The binder covered a largely hydrophobic surface of helices, strands and loops, where leucine, valine and methionine side chains lay among scattered charges. This surface belonged to a ketopantoate reductase N-terminal domain-containing protein from Pseudomonadota. All structures and outcomes described here were computed, and none was measured in an experiment.

Target sequence: MNILLVGAGAVGQVYGRHLARAGHHVTFFVKARYAAELAAGLPLHRLGYLRTESEHWQEYAVVSTVDEVAAAQWDQVWLCMASDALRSDLSQQVIAAVGKATVICLQPGPEDAAWVRQRLPAGATMVQGLITFISYQSPLPGCSGKEGIAYFFSPLAPGMFSGPHQGVQTVVEALRAGGMAAREVADLEGAGAGSEAVMIPLIAALEQHEWQLSGFAGSPQLALGREAGREALAILAEDRGAKVALEKMLLTPLASRLLLLVAPKVLPLELEPYLEYHFTKVGQQTRDMLDSYIRLGEKHDLPAENLRRLRAGLV

The starting minibinder, with 67 residues and three helices: MALRRITDADRAAVERLIEILELAAGGSFSSRTRRLIREFLLEALRHDDDDDGDPNRPFRIVFRFLA

Predicted complex (target, then binder):
Amino acid sequence: MNILLVGAGAVGQVYGRHLARAGHHVTFFVKARYAAELAAGLPLHRLGYLRTESEHWQEYAVVSTVDEVAAAQWDQVWLCMASDALRSDLSQQVIAAVGKATVICLQPGPEDAAWVRQRLPAGATMVQGLITFISYQSPLPGCSGKEGIAYFFSPLAPGMFSGPHQGVQTVVEALRAGGMAAREVADLEGAGAGSEAVMIPLIAALEQHEWQLSGFAGSPQLALGREAGREALAILAEDRGAKVALEKMLLTPLASRLLLLVAPKVLPLELEPYLEYHFTKVGQQTRDMLDSYIRLGEKHDLPAENLRRLRAGLV
Amino acid sequence: MALRRITDADRAAVERLIEILELAAGGSFSSRTRRLIREFLLEALRHDDDDDGDPNRPFRIVFRFLA
Repeated sequence: MNILLVGAGAVGQVYGRHLARAGHHVTFFVKARYAAELAAGLPLHRLGYLRTESEHWQEYAVVSTVDEVAAAQWDQVWLCMASDALRSDLSQQVIAAVGKATVICLQPGPEDAAWVRQRLPAGATMVQGLITFISYQSPLPGCSGKEGIAYFFSPLAPGMFSGPHQGVQTVVEALRAGGMAAREVADLEGAGAGSEAVMIPLIAALEQHEWQLSGFAGSPQLALGREAGREALAILAEDRGAKVALEKMLLTPLASRLLLLVAPKVLPLELEPYLEYHFTKVGQQTRDMLDSYIRLGEKHDLPAENLRRLRAGLV
Repeated sequence: MALRRITDADRAAVERLIEILELAAGGSFSSRTRRLIREFLLEALRHDDDDDGDPNRPFRIVFRFLA
């Protein structure tokens, strides 16, 4: 397949590499100022429990203009930018130029998939996907590590994709052939929409706790995060028919204590520096998602006071 | 919403998951920590209204957000 990745950050590099391992032709769309960096190739470090597997990948093409995107025929176009960058004029021009491609929307905002779908050219289709791997520019601030994109595939969390069956199966098969676990799931925009509301409020709470995991489990910030998350789940249940029973259980004091106890021990990376680095970098996405939950709550006349308090505590 | 019935296969899968987590952590959890994880996962399975009893689903939701 001929595959375009819009963005060459951590996520784009990890997906791009695994699609290339499957034998597909990968092209990155980046602003011209980044093309020289990509021409030097990409160091990649797969984190494992026993060892880190490092490689240097150079077998991709680079385009930097909308005219170059429009001039090619794409089988797939992966939107790999953060949710706040999704609505830029440049992103809109690229989306309009994809032709009949399958577009993979990776953005977690509750309104992002609909926004993309409304702007697809005739004949294009959309698949929604959830990122289920950790990836970051190594080394993390204050840490040691090899330069390049470090990434970790959880054995508990395959990539999840929903949409038109044929498009989803083509995505899942391409990723599996490249060595990345993936599966089709039902309705990430509807019944499955509640899962995003579990962690975003907790991450916002952690930001207000100055990114310190020490003392977080009993903090008033985390308690507010759980209550805001419960409001978001009720809002998504009404707005999307989201199933929320399990997600509500994940927003309990016991669930938070277990997460904070277990996660630092089972991840082959420095969790606290990662959380600060990653969620500071995508901090506007966190704010935009909370704002979306608040707007949807107002639309349905549902409680959002804890969501507003949580959002107000972010700069 | 009716709670899901816990089977012997579910209990075995929860024990295997705890063993995988201990392997990932590089050592055994305390008996108290193992019991809390087990009780949490079994209770999560009872409330799982989207799945056919995959004990990994609660961790899938949490771990994918670390992305």

Each step was compared with its parent sequence, the best design up to that point.

Step 1 changed alanine 24 to methionine and phenylalanine 59 to arginine, and the design ranked far lower. In the binder's first helix, Ala24 had rested against target Tyr49 and Val266, while Phe59 in the third had met target Leu156. The variant could not be placed reliably, perhaps because of crowding or a charge beside the leucine.

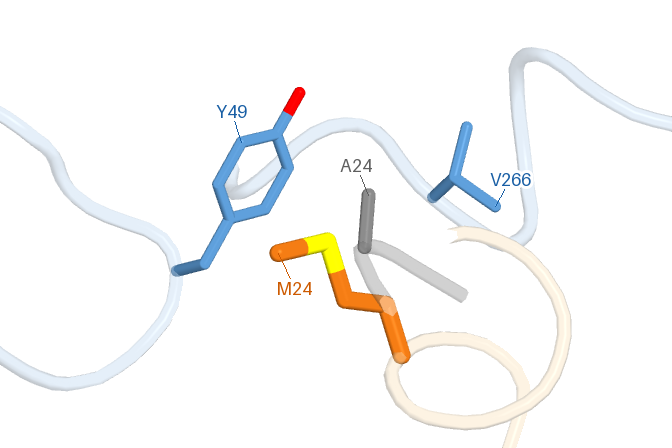
Alanine 24 to methionine, with the old side chain gray, the new one orange, and target Tyr49 and Val266 blue. Dashes in these pictures mark polar contacts in a single prediction; the text goes by what most predictions agree on, which may be fewer bonds.

Step 2, arginine 57 to isoleucine with leucine 66 to methionine, was predicted to be severely damaging. In the third helix, Arg57 had lain against target Leu246 and formed a salt bridge with Glu247, which isoleucine cannot do. Binder Leu66 had touched target Ile134 and made a backbone hydrogen bond to Tyr274. No dependable complex emerged.

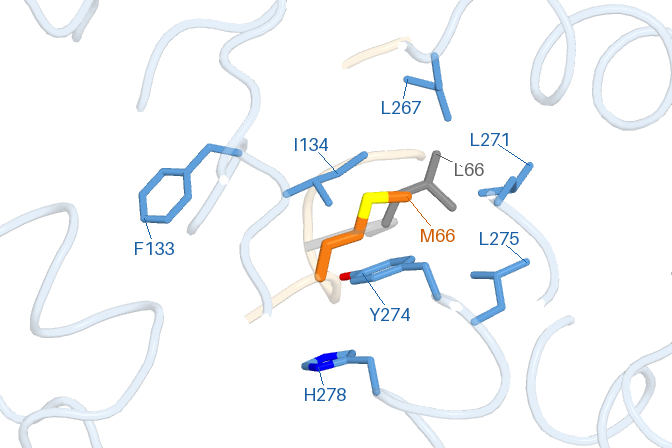
Leucine 66 to methionine, near target Ile134, Tyr274 and His278.

With arginine 57 to methionine and arginine 64 to valine, step 3 also ranked far lower. Arg64, in the third helix, had contacted target Leu130, hydrogen-bonded to Ser195 and paired with Glu196. Neither replacement could supply a salt bridge, although the variant's position was too uncertain to reveal new contacts.

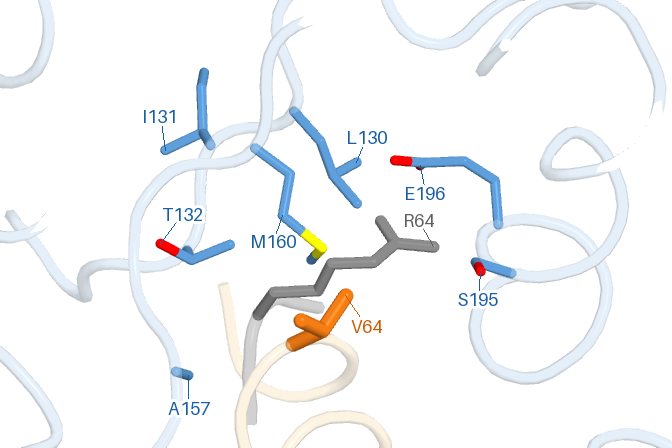
Arginine 64 to valine, near target Leu130, Ser195 and Glu196.

Step 4 took aspartate 49 to leucine and alanine 67 to glutamine, and the modelled interface deteriorated sharply. The binder's loop residue Asp49 had made a backbone hydrogen bond to target Lys243. Its terminal Ala67 had made one to target His278 while touching Ile131. The new side chains may have disturbed these close approaches, but there was no trustworthy structure to check.

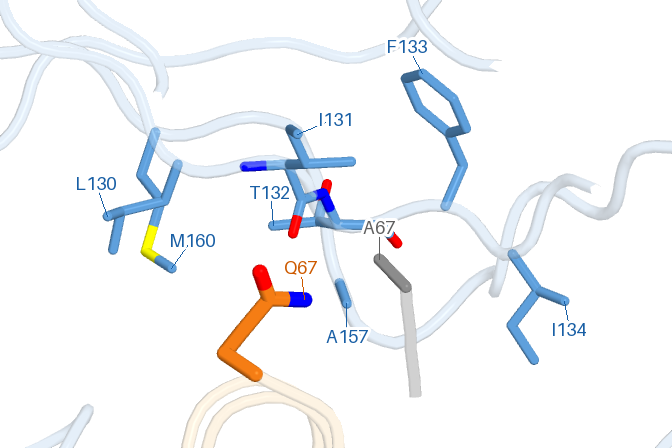
Alanine 67 to glutamine, laid onto the parent's pose near target Ile131 and Thr132.

Glutamate 43 to leucine and asparagine 56 to methionine, in step 5, were predicted to be highly damaging. Glu43 in the second helix had leaned on target Met249, and Asn56 in the third had only grazed target Leu156. Such modest contacts did not explain why the binder lost its defined placement.

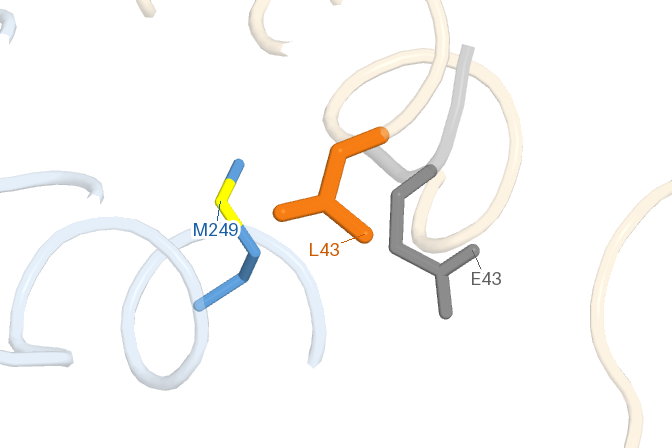
Glutamate 43 to leucine, beside target Met249.

Step 6 changed histidine 47 to valine and arginine 64 to glutamate, and the design ranked higher. In the second helix, His47 had rested on target Ala245 and Met249. Valine only brushed that patch, while neighbouring binder Asp48 gained contact with target Leu246. Glu64 kept the contact with target Leu130 and the hydrogen bond to Ser195, and added Met160, but gave up the salt bridge to Glu196. The new packing may have outweighed that loss, though neither substitution could be credited alone. Both entered the parent sequence.

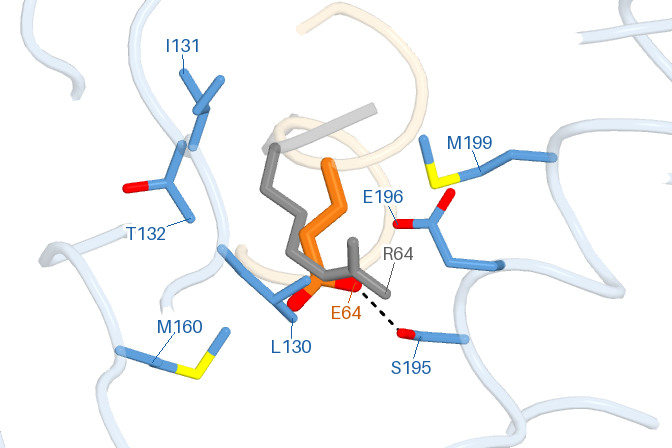
Arginine 64 to glutamate, among target Leu130, Met160, Ser195 and Glu196.

In step 7, leucine 21 to lysine and glutamate 64 to asparagine sent the design far down the ranking. Leu21 in the first helix had lightly touched target Val262 and Val266, unfavorable neighbours for a charge. The shorter Asn64 might also have fallen short of target Ser195. Without a reliable complex, both ideas remained conjecture.

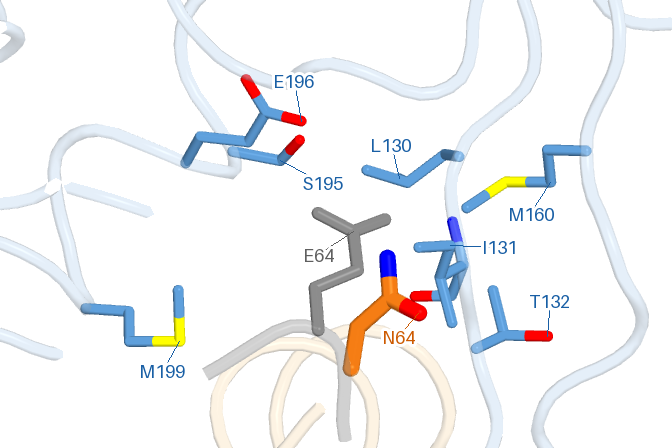
Glutamate 64 to asparagine, near target Leu130, Met160 and Ser195.

Step 8 combined valine 47 to tryptophan with asparagine 56 to tryptophan, and the modelled interface deteriorated greatly. Trp47 reached target Met249, but Trp56 lost the asparagine's contact with target Leu156. Despite gains along the second helix, binder Asp48 left target Leu246, and binder Ile61 left target Val198 and Glu247. The bulky rings may have shifted the third helix.

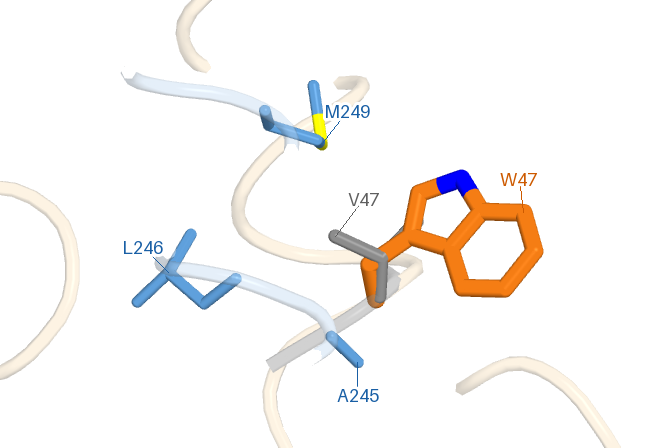
Valine 47 to tryptophan, beside target Ala245, Leu246 and Met249.

Step 9, alanine 24 to phenylalanine with alanine 67 to tyrosine, ranked lower. Phe24 kept the alanine's partners and added target Pro155. Tyr67 hydrogen-bonded to the backbone of target Ile131, while its own backbone bond moved from target His278 to Tyr274. Nearby, binder Phe63 lost target Phe152 and binder Glu64 lost target Met160, suggesting that the rings were accommodated at the expense of existing packing.

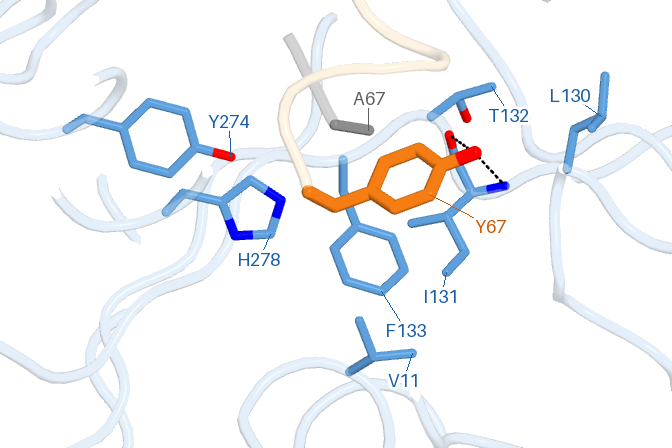
Alanine 67 to tyrosine, near target Ile131, Tyr274 and His278.

Leucine 17 to tyrosine and phenylalanine 65 to valine were predicted to be tolerated in step 10, with essentially no change in rank. Tyr17 in the first helix still met target Leu156. Val65 in the third retained target Met199 and added Val198, so a ring seemed dispensable there. Contacts elsewhere were both gained and lost, and the parent sequence stayed as it was.

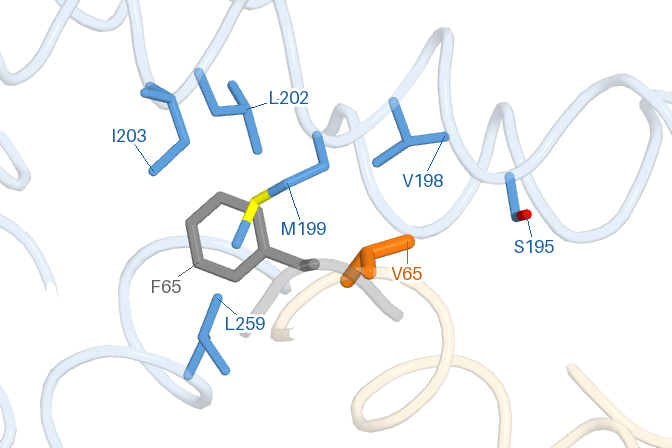
Phenylalanine 65 to valine, near target Val198 and Met199.

Step 11 changed leucine 23 to phenylalanine and phenylalanine 65 to alanine, and the modelled interface improved. Leu23 in the first helix had lacked a consistent partner, whereas Phe23 lay against target Tyr49. Ala65 still reached target Met199 despite its small size. The benefit could have come from the aromatic pairing, from reduced bulk on the third helix, or from both. The two substitutions were carried forward.

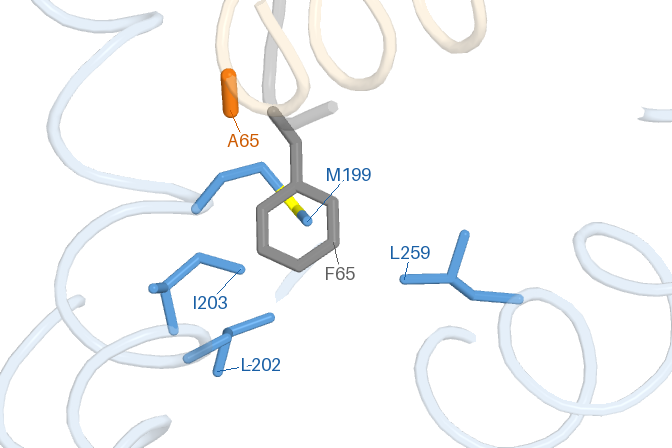
Phenylalanine 65 to alanine, near target Met199, Leu202 and Leu259.

Step 12 introduced alanine 25 to aspartate and glutamate 64 to tyrosine, which were predicted to be very damaging. Ala25 in the first helix had touched target Lys265, and Glu64 had hydrogen-bonded to target Ser195 despite the like charge of nearby Glu196. On charge alone both substitutions looked reasonable, yet no convincing complex formed. Tyrosine may have been too bulky for that site.

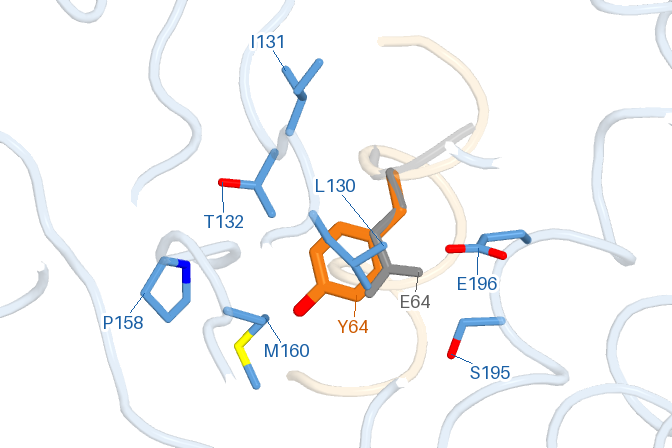
Glutamate 64 to tyrosine, near target Leu130, Ser195 and Glu196.

After phenylalanine 40 to methionine and phenylalanine 63 to tyrosine in step 13, the design ranked far lower. Phe40 in the second helix had nestled among target Met249, Leu250, Ala255 and Leu258. Phe63 in the third had been surrounded by target Thr132, Ile134, Phe152, Ser154, Ala157 and Leu267. The variant's placement was unresolved, but methionine may have filled the former pocket poorly, or the added hydroxyl may have crowded the latter.

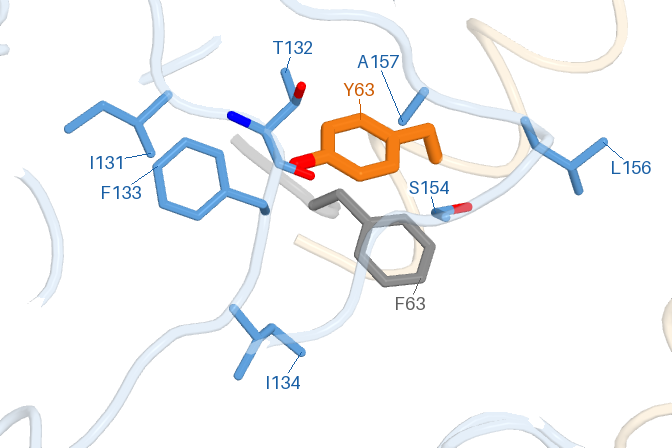
Phenylalanine 63 to tyrosine, laid onto the parent's pose among target Thr132, Ile134, Ser154 and Ala157.

Step 14, aspartate 50 to serine with alanine 67 to serine, was predicted to be advantageous. Ser67 preserved the alanine's contacts with target Ile131 and His278 and added a hydrogen bond to the Ile131 backbone. Tyrosine had made such a bond too, so serine's merit may have been to supply it with little bulk. In the loop, Ser50 loosened the contact with target Lys243, while binder Asp49 exchanged its hydrogen bond to that lysine for one to the backbone of target Ala245. Either region could have contributed, and both serines joined the parent sequence.

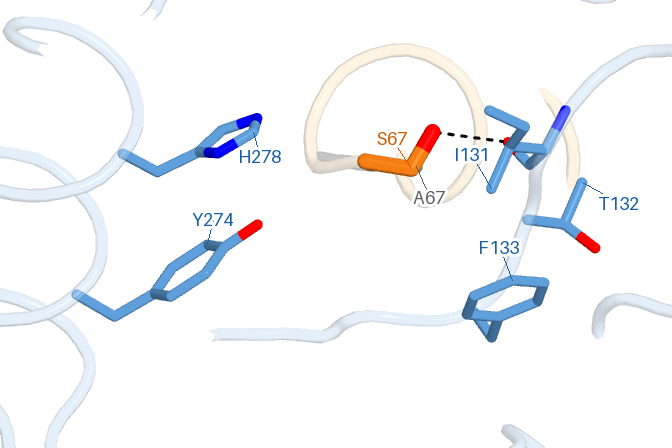
Alanine 67 to serine, near target Ile131, Tyr274 and His278.

In step 15, glutamate 22 to asparagine and arginine 60 to methionine left the ranking about level. Position 22 in the first helix had no lasting target contact with either side chain. Met60 in the third covered target Ala157, Pro158 and Met160 as arginine had, and removing the positive charge near target Arg183 brought no evident benefit. Neither substitution was kept.

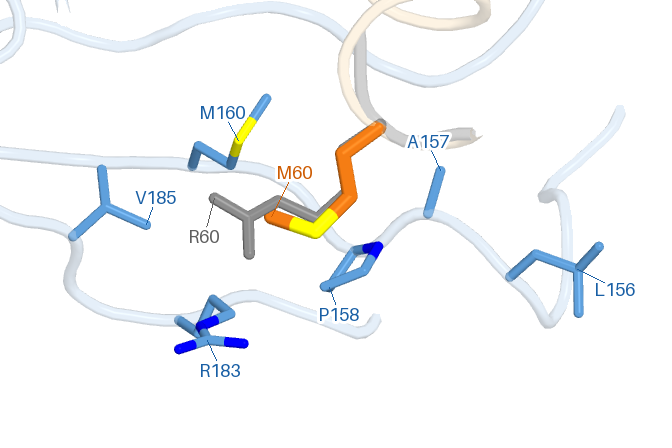
Arginine 60 to methionine, near target Ala157, Pro158, Met160 and Arg183.

Step 16 changed leucine 36 to lysine and phenylalanine 40 to lysine, and the modelled interface deteriorated severely. In the second helix, Leu36 had only skimmed target Leu258, while Phe40 had occupied the hydrophobic patch around it. The binder no longer had a well-defined position, plausibly because burying lysines there would strip water from their charges without compensation.

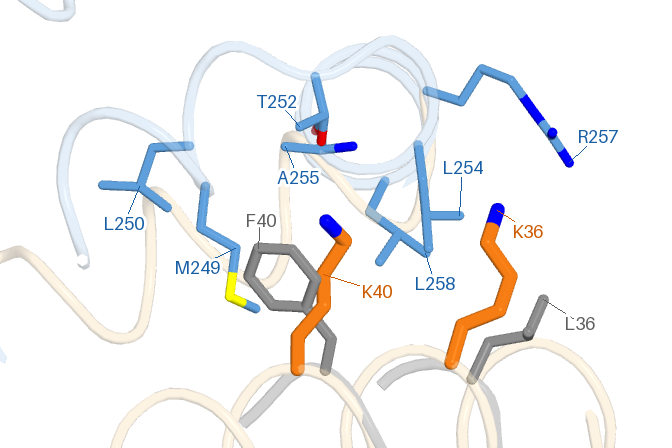
Leucine 36 to lysine and phenylalanine 40 to lysine, laid onto the parent's pose near target Met249, Leu250, Ala255 and Leu258.

The best design was the one from step 14, which ranked far above the start and had a confidently predicted interface. It carried Phe23, Val47, Ser50, Glu64, Ala65 and Ser67.

Final sequence: MALRRITDADRAAVERLIEILEFAAGGSFSSRTRRLIREFLLEALRVDDSDDGDPNRPFRIVFEALS

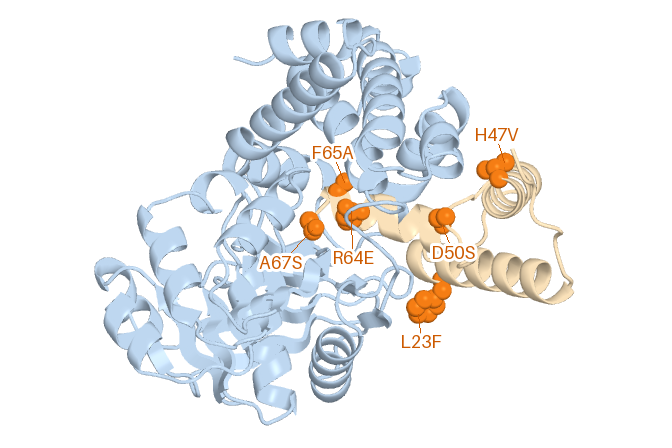
The final complex, with the target pale blue, the binder pale orange and the side chains that differ from the start as orange spheres.

Overall, the predictions favored a binder anchored by hydrophobic side chains: Phe40 against the target's Met249 and Leu258 patch, Ile61 against target Val198 and Leu250, and Phe63 beside target Ile134 and Phe152. Around these, the best design placed an aromatic residue at 23 against target Tyr49, Arg57 opposite target Glu247, and the loop's Asp52 and Asp54 opposite target Arg183. At the binder's end, the favored combination was a glutamate at 64 hydrogen-bonded to target Ser195, a small residue at 65, leucine at 66 and a small hydrogen-bond donor at 67.

Because substitutions came in pairs, the warnings for single positions remained inferences. The predictions disfavored designs that put charge on hydrophobic contacts at binder positions 21, 36, 40 or 59, added bulk at 24, 56 or 67, or replaced Phe40, Arg57 or Phe63.